Client: The target is a nucleoside deaminase from Halorubellus litoreus, and the binder is a 91-residue minibinder.

Target sequence: MTDLDDFDHERHVREAFELAREATARGDEPFGSVLVRDDAVVMRESNRVNTADDVRRHPELHLAHRACRELDASERAETVMYTSTEPCPMCAGGMRTAGFARVVYSVAGDEIGDFTGEHPPVRAATILGDRTTVQGPVLNDQGRAIHEAFDW

Starting binder sequence: RRKKREKKEKVSEEKASNGKTVEIWGNKNKYVILVRDEDGSLKLTIEEAEEAIKIFLRFAKERGLTNYDFKVSLVPYDDDGVLLFLKAKKR

Backbone model:
């Protein structure tokens, strides 16, 4: 098992950025996430809240749902999520249930609040506790550029 | 409460000289670019970004987009790569 600290964090965060941009092309907000095991991407999702008309279609929550259906608990415990933004409370709750080892984010929820006017009441780390390590920010300036370019 | 956004559909697709696909997504008020290759990567070289911009501008000319504001941003991605953001929004 590859040490989680030795994963290519920046590469995987950049893949989350690419998914975020794909979401905006469709008319969704710029959020993207990947699940990684042994330093290889095993699942990908982008935001579909607007185009699927479903407030639950955050990429983090949908990946947690898919992981619970497709991976067993030990596999999920070896999984790292890389995501363009810090998970909101809804997504953090789902991720806690899925039992991922770690989440790595680029842009904090409070920074997104600067664009949307909606600031999260609590950090993802508070919800995830000792179940899932929260690492970030990673490539914050590039992550912010995606949001600055987006028409909020 | 989140702001509702108009959906966009893919309205043009063209292979660039390097084999990557230049997609243009839009509706009656807005057009945006998305360039990708077979593995879904959106990373471009500077030369690829230049070609993609030219393809978008040709599309705009053919569609007569004369009352639109254009915005182009290039964001460094790694040593030799960029992300391209390009949109045309009706005034």

What is the site like?

Consultant: It is largely helical. One target stretch carries R14, E18, R21, E22, T24, A25 and R26, and another carries Q142, A145, I146 and A149. N50 and T51 also contribute, as do loop residues G27, E29 and F150 to W152. All structures and changes in binding here are computed, not measured. Each variant is compared with the parent, the best design up to that point.

Client: Is the binder's L84->R variant predicted to bind more tightly or more loosely than the parent?

Consultant: Far more loosely. Binder L84, in the fifth strand, hydrogen-bonds through its backbone to target R21. With arginine, the prediction finds no reliable placement for the binder. A positive charge beside target R21 may be unwelcome, but that is only an inference.

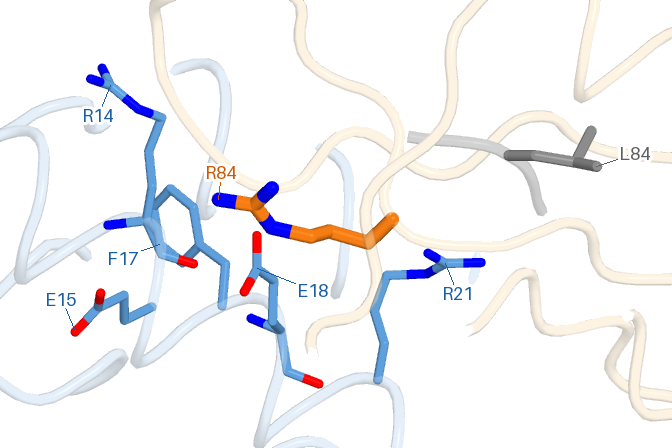
L84->R laid onto the parent's pose near target R14, E18 and R21, with the old side chain gray, the new one orange and target residues blue. These views use one predicted model apiece and draw its polar contacts as dashes; the text follows the consensus of the predictions, so the two can differ.

Client: Any predicted binding penalty from R2->V?

Consultant: None, and no bonus either. Binder R2, in the N-terminal loop, forms a salt bridge with target E29, while valine makes no lasting contact. Binder K4 also loses its bridge to target D53, so both ion pairs seem dispensable.

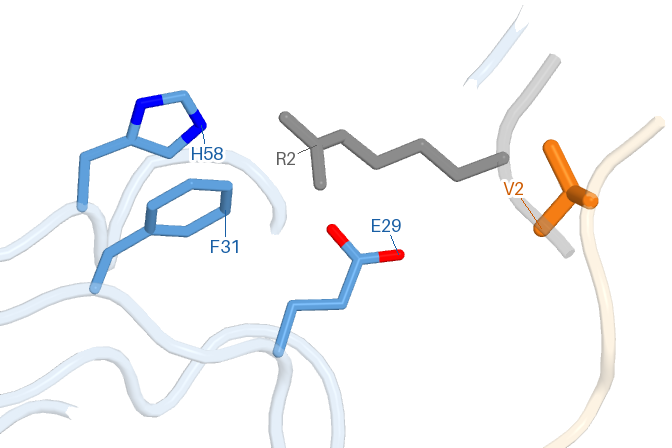
R2->V with target E29, F31 and H58.

Client: Should E6->K bind worse than the parent?

Consultant: No, it is expected to bind about the same. Either side chain at this loop position only grazes target G27 and N50, with lysine also brushing R26. Binder K3 gains a salt bridge with target D151, to no evident benefit.

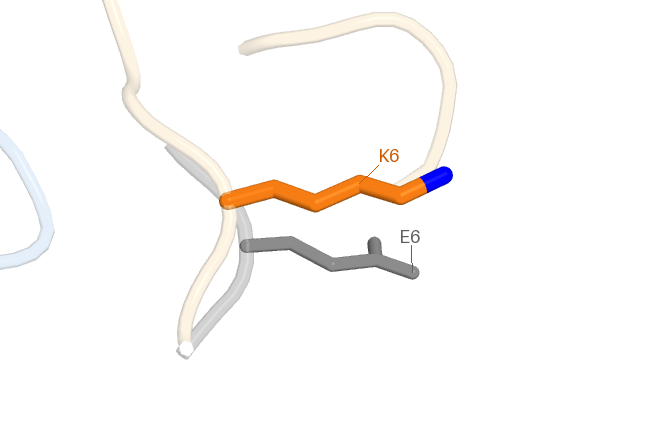
E6->K, with no target residue near enough to draw.

Client: Is K7->E + V75->Y a stronger binder in the predictions?

Consultant: No, equivalent. Binder E7 still rests against target T51 but lacks the lysine's hydrogen bond to its backbone. In the fourth strand, tyrosine extends the valine's contact with target A145 to E148 and A149. The substitutions could each be neutral, or could cancel.

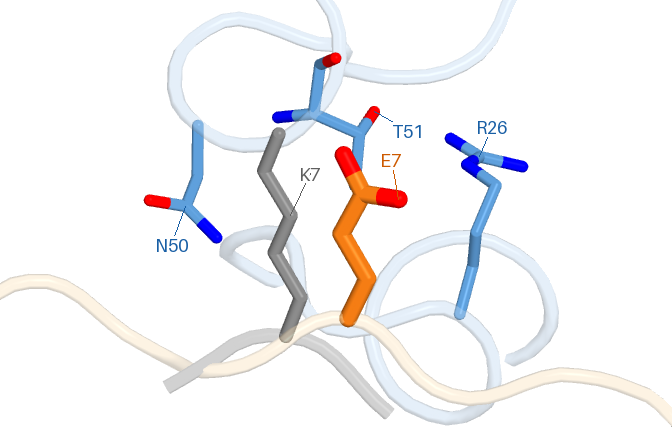
K7->E with target R26, N50 and T51.

Client: Does E6->R come out tighter or looser?

Consultant: Neither; it is modelled to bind about as well. Like glutamate, arginine hardly reaches target G27 and N50, which probably explains why charge matters so little here.

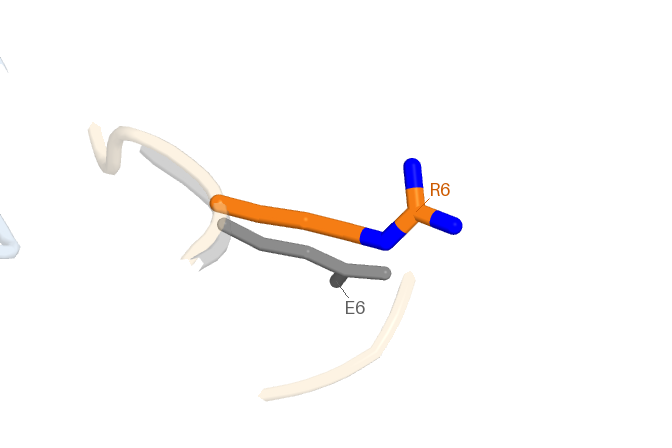
E6->R, with no target residue within drawing range.

Client: Is there a computed cost to K30->H?

Consultant: No cost and no gain. Binder K30, in the third strand, pairs with target D151, whereas the shorter, mostly uncharged histidine only skims it. This salt bridge also looks optional.

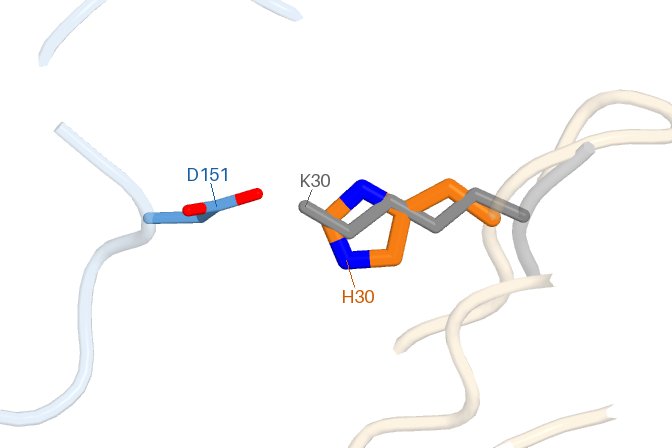
K30->H with target D151.

Client: Should we expect L42->Q to bind worse?

Consultant: No, it is predicted to bind far better. Binder L42, in a loop, simply lies against target E18 and R21. Glutamine stays against E18 and adds hydrogen bonds to it, involving the backbone on both sides, plus one to R21. An amide can both donate and accept hydrogen bonds, which plausibly suits this charged patch better than a hydrocarbon does. Binder Y77 and K87 also gain hydrogen bonds, to target R14 and A149 respectively. This variant becomes the parent.

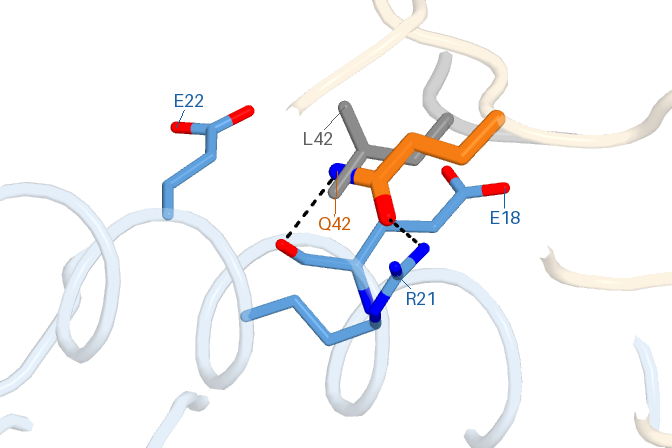
L42->Q with target E18, R21 and E22.

Client: Is K8->W predicted to be stronger than this parent?

Consultant: No, much weaker. Binder K8, in the N-terminal loop, hydrogen-bonds to the backbone of target T24, lies on A25 and pairs backbone to backbone with R26. Tryptophan bonds to the A25 and R26 backbones and covers R26 and G27, but gives up T24. Binder R2 and R5 also lose their salt bridges with target E29. The bulky ring may displace the loop where the target helix ends.

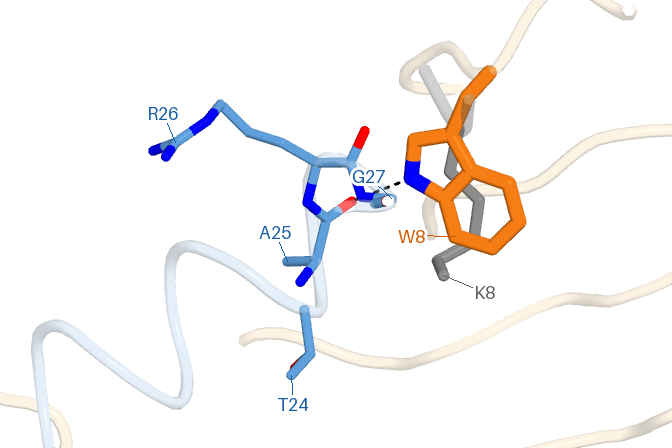
K8->W with target T24, A25, R26 and G27.

Client: Tighter or looser with S41->D?

Consultant: Looser, by prediction. Binder S41, in the loop beside Q42, scarcely meets target E18. Aspartate gains a salt bridge with target R14, but the bridges from binder R5 to target E29 and binder K30 to target D151 disappear. An acid may be poorly suited so near target E18, and one new ion pair does not ensure a better interface.

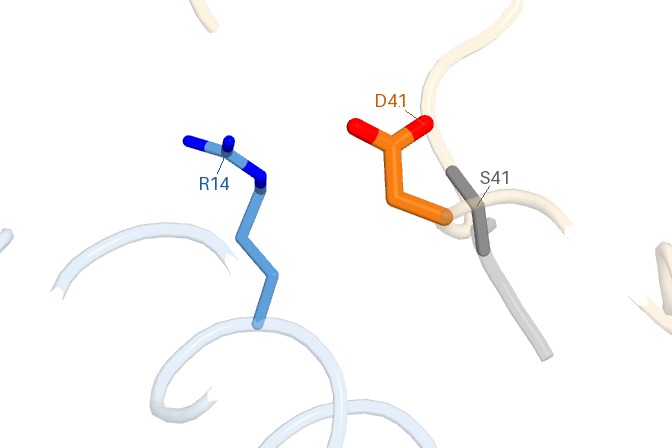
S41->D with target R14, the old binder laid onto the new pose.

Client: Does K7->P carry a predicted penalty?

Consultant: It does not, nor any advantage. Proline keeps the contact with target T51 and drops the hydrogen bond to its backbone, as glutamate does. That bond appears to add little.

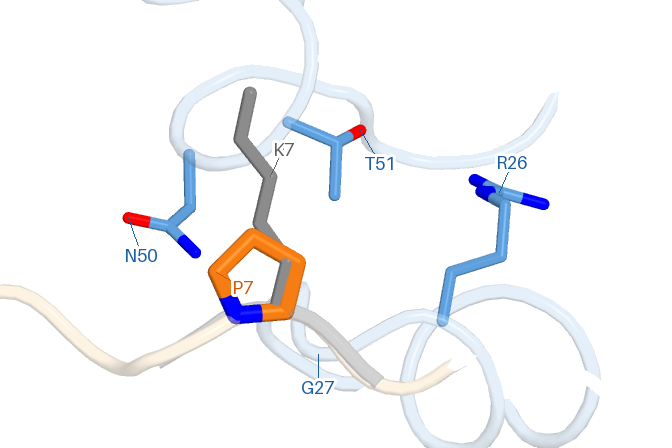
K7->P with target R26, G27, N50 and T51.

Client: Should Q42->P + K87->R bind worse?

Consultant: Yes, it is expected to bind worse than the parent. Binder P42 touches target E18 but makes none of the glutamine's hydrogen bonds, having neither a polar side chain nor a backbone NH. In the fifth strand, arginine loses the lysine's bond to the backbone of target A149. Binder Y77 also loses its bonds to target R14 and E18. Either substitution could be responsible.

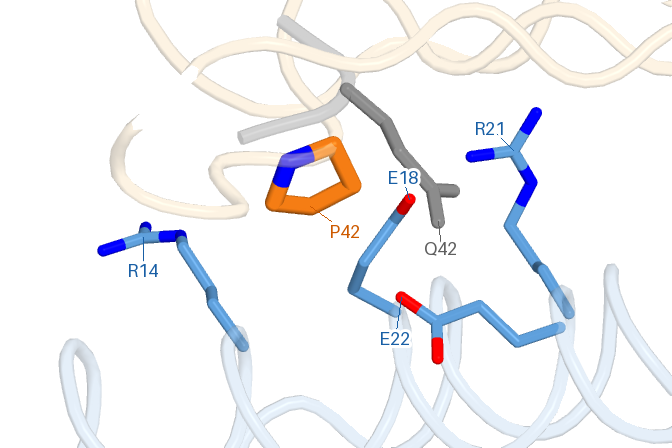
Q42->P with target R14, E18, R21 and E22.

Client: Is K8->F + W25->L a stronger binder?

Consultant: No, it is modelled as far weaker. Binder F8 keeps the backbone pairing with target R26 and lies across A25 to G27, but loses the bond to T24, as tryptophan does. In the second strand, binder W25 covers target A25 and R26, while leucine reaches only A25. The pattern casts suspicion on rings at position 8, though the smaller residue at 25 may contribute.

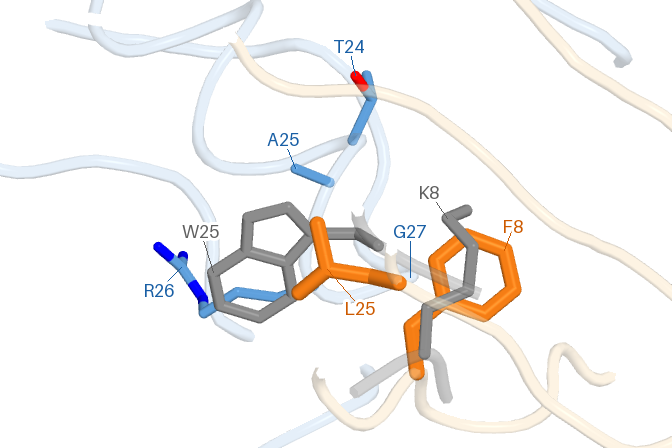
K8->F + W25->L with target T24, A25, R26 and G27.

Client: Does S41->H + Y77->W bind more tightly or more loosely?

Consultant: More tightly, in the predictions. Histidine turns the serine's marginal contact into a hydrogen bond with target E18. Binder Y77, in the fourth strand, touches target R14 and E18 and hydrogen-bonds to both and to Q142. Tryptophan shows none of those bonds in this model, but spreads over R14, F17, E18, Q142 and I146. A broad ring bridging both helices could help, as could the histidine's bond; the credit cannot be divided. Both carry forward into the new parent.

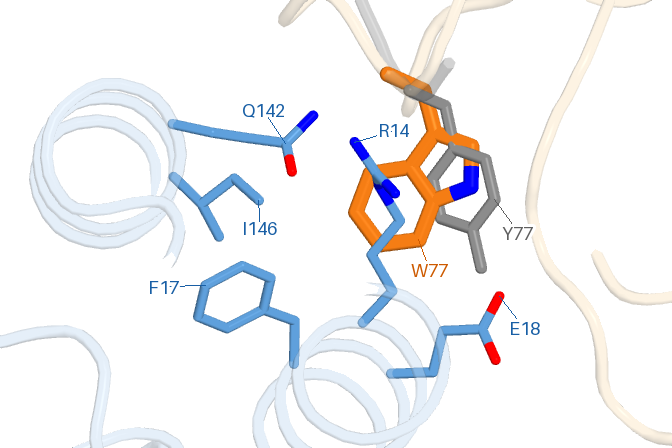
Y77->W with target R14, F17, E18, Q142 and I146.

Client: Any penalty from K8->R?

Consultant: None is predicted, and no bonus. Arginine preserves the lysine's hydrogen bond to the backbone of target T24 and the backbone pairing with R26, and adds a bond to the A25 backbone. Unlike the aromatics, both are long, flexible and positive, which probably suits the free carbonyls at the end of a helix.

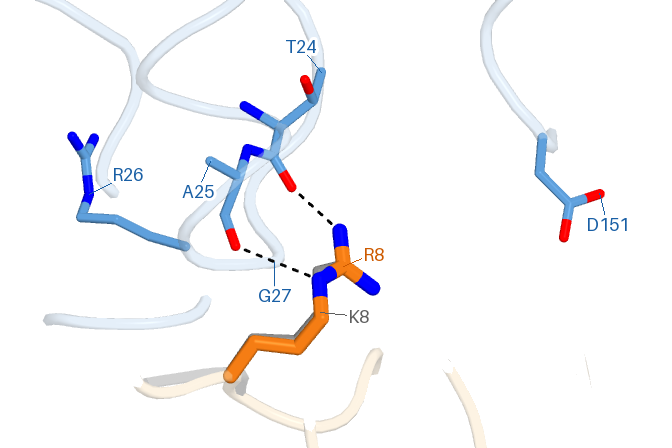
K8->R with target T24, A25, R26, G27 and D151.

Client: Should R2->Y + L84->Y bind worse?

Consultant: Yes, far worse by prediction. Binder R2 bridges to target E29 and E118 in this parent, whereas tyrosine only brushes target V55. Binder Y84 loses the backbone hydrogen bond to target R21. Since valine is tolerated at 2 and arginine fares badly at 84, position 84 is the likelier cause, though this pair cannot establish it.

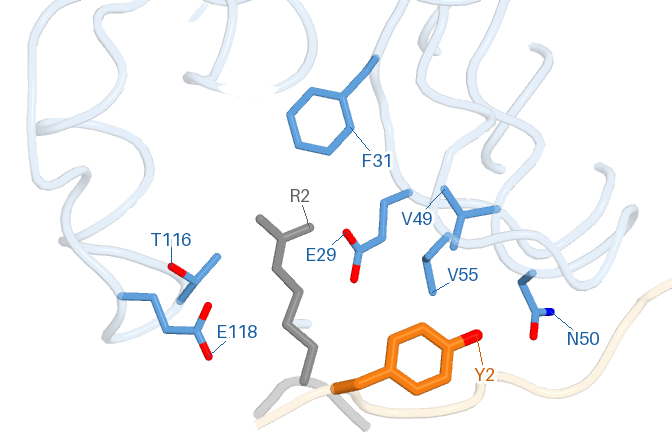
R2->Y with target E29, V55, E118 and nearby residues.

Client: Is L83->M a stronger binder than the parent?

Consultant: Yes, it is computed to be stronger. In the fifth strand, binder L83 rests on target I146, and methionine rests on target R21 instead. Its flexible, unbranched chain may fit well along the arginine's hydrocarbon stem. Further away, binder R5 regains its salt bridge with target E29 and its contact with F150, so the gain may not be wholly local. This is now the parent.

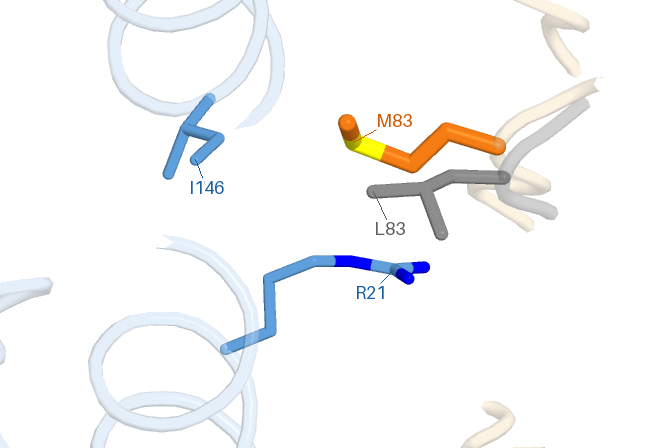
L83->M with target R21 and I146.

Client: Is Q42->Y + K89->M tighter or looser?

Consultant: It is predicted to be much looser. Binder Y42 lies against target E18, but the hydrogen bonds to E18 and R21 are gone. Position 89, in the fifth strand, only grazes target D151 before and after. That points to the loss of glutamine, although the substitutions are not separated.

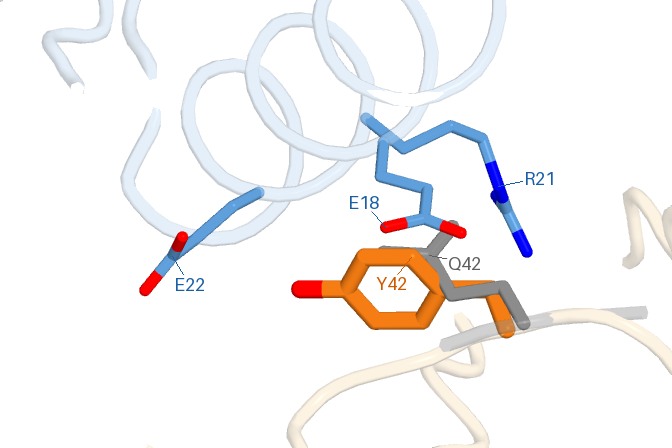
Q42->Y with target E18, R21 and E22.

Client: Does H41->R bring a binding penalty?

Consultant: Neither a penalty nor a bonus is expected. Arginine replaces the histidine's hydrogen bond to target E18 with salt bridges to target E15 and E18. It also comes close to target R44, and that repulsion may offset the attraction. The parent keeps histidine.

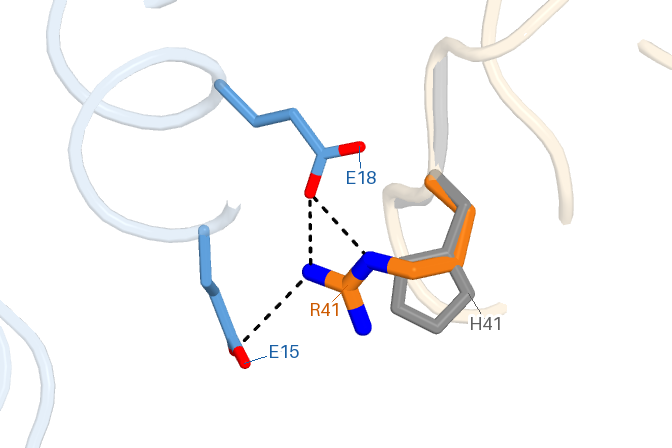
H41->R with target E15 and E18.

Client: Which design is best overall?

Consultant: The one carrying S41->H + L42->Q + Y77->W + L83->M. It is predicted to bind far better than the starting design, with a confidently modelled interface.

Final binder sequence: RRKKREKKEKVSEEKASNGKTVEIWGNKNKYVILVRDEDGHQKLTIEEAEEAIKIFLRFAKERGLTNYDFKVSLVPWDDDGVMLFLKAKKR

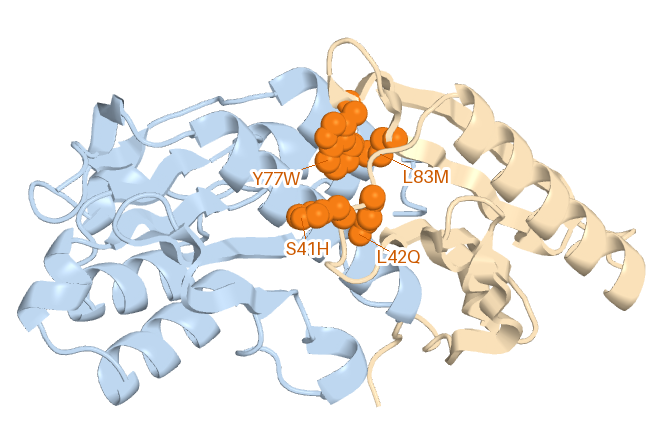
The whole final complex, with the target pale blue, the binder pale orange and side chains that differ from the start as orange spheres.

Client: What does this target want from a binder?

Consultant: The predictions favor hydrogen bonding at target E18 and R21, with close packing around it. Glutamine at binder 42 is the clearest case, and methionine at 83 does well against target R21. Tryptophan at 77 and histidine at 41 are favored as a pair, with arginine an equal alternative at 41. In the final model, W77 lies on target R14 and E18 and hydrogen-bonds through its backbone to R14 and Q142.

The predictions also favor keeping leucine at binder 84, whose backbone bonds to target R21, and lysine or arginine at 8 to meet the backbone around target T24. Binder F85 covers target R21, I146 and A149, and binder W25 covers target A25 and R26, though neither is varied alone.

Avoid arginine at binder 84, tryptophan at 8 and aspartate at 41. Tyrosine at 84, phenylalanine at 8, and proline or tyrosine at 42 are suspect too, on the evidence of paired substitutions. Binder positions 2, 6, 7 and 30 tolerate the single substitutions tried, and gaining or losing a peripheral salt bridge is a poor guide to predicted binding.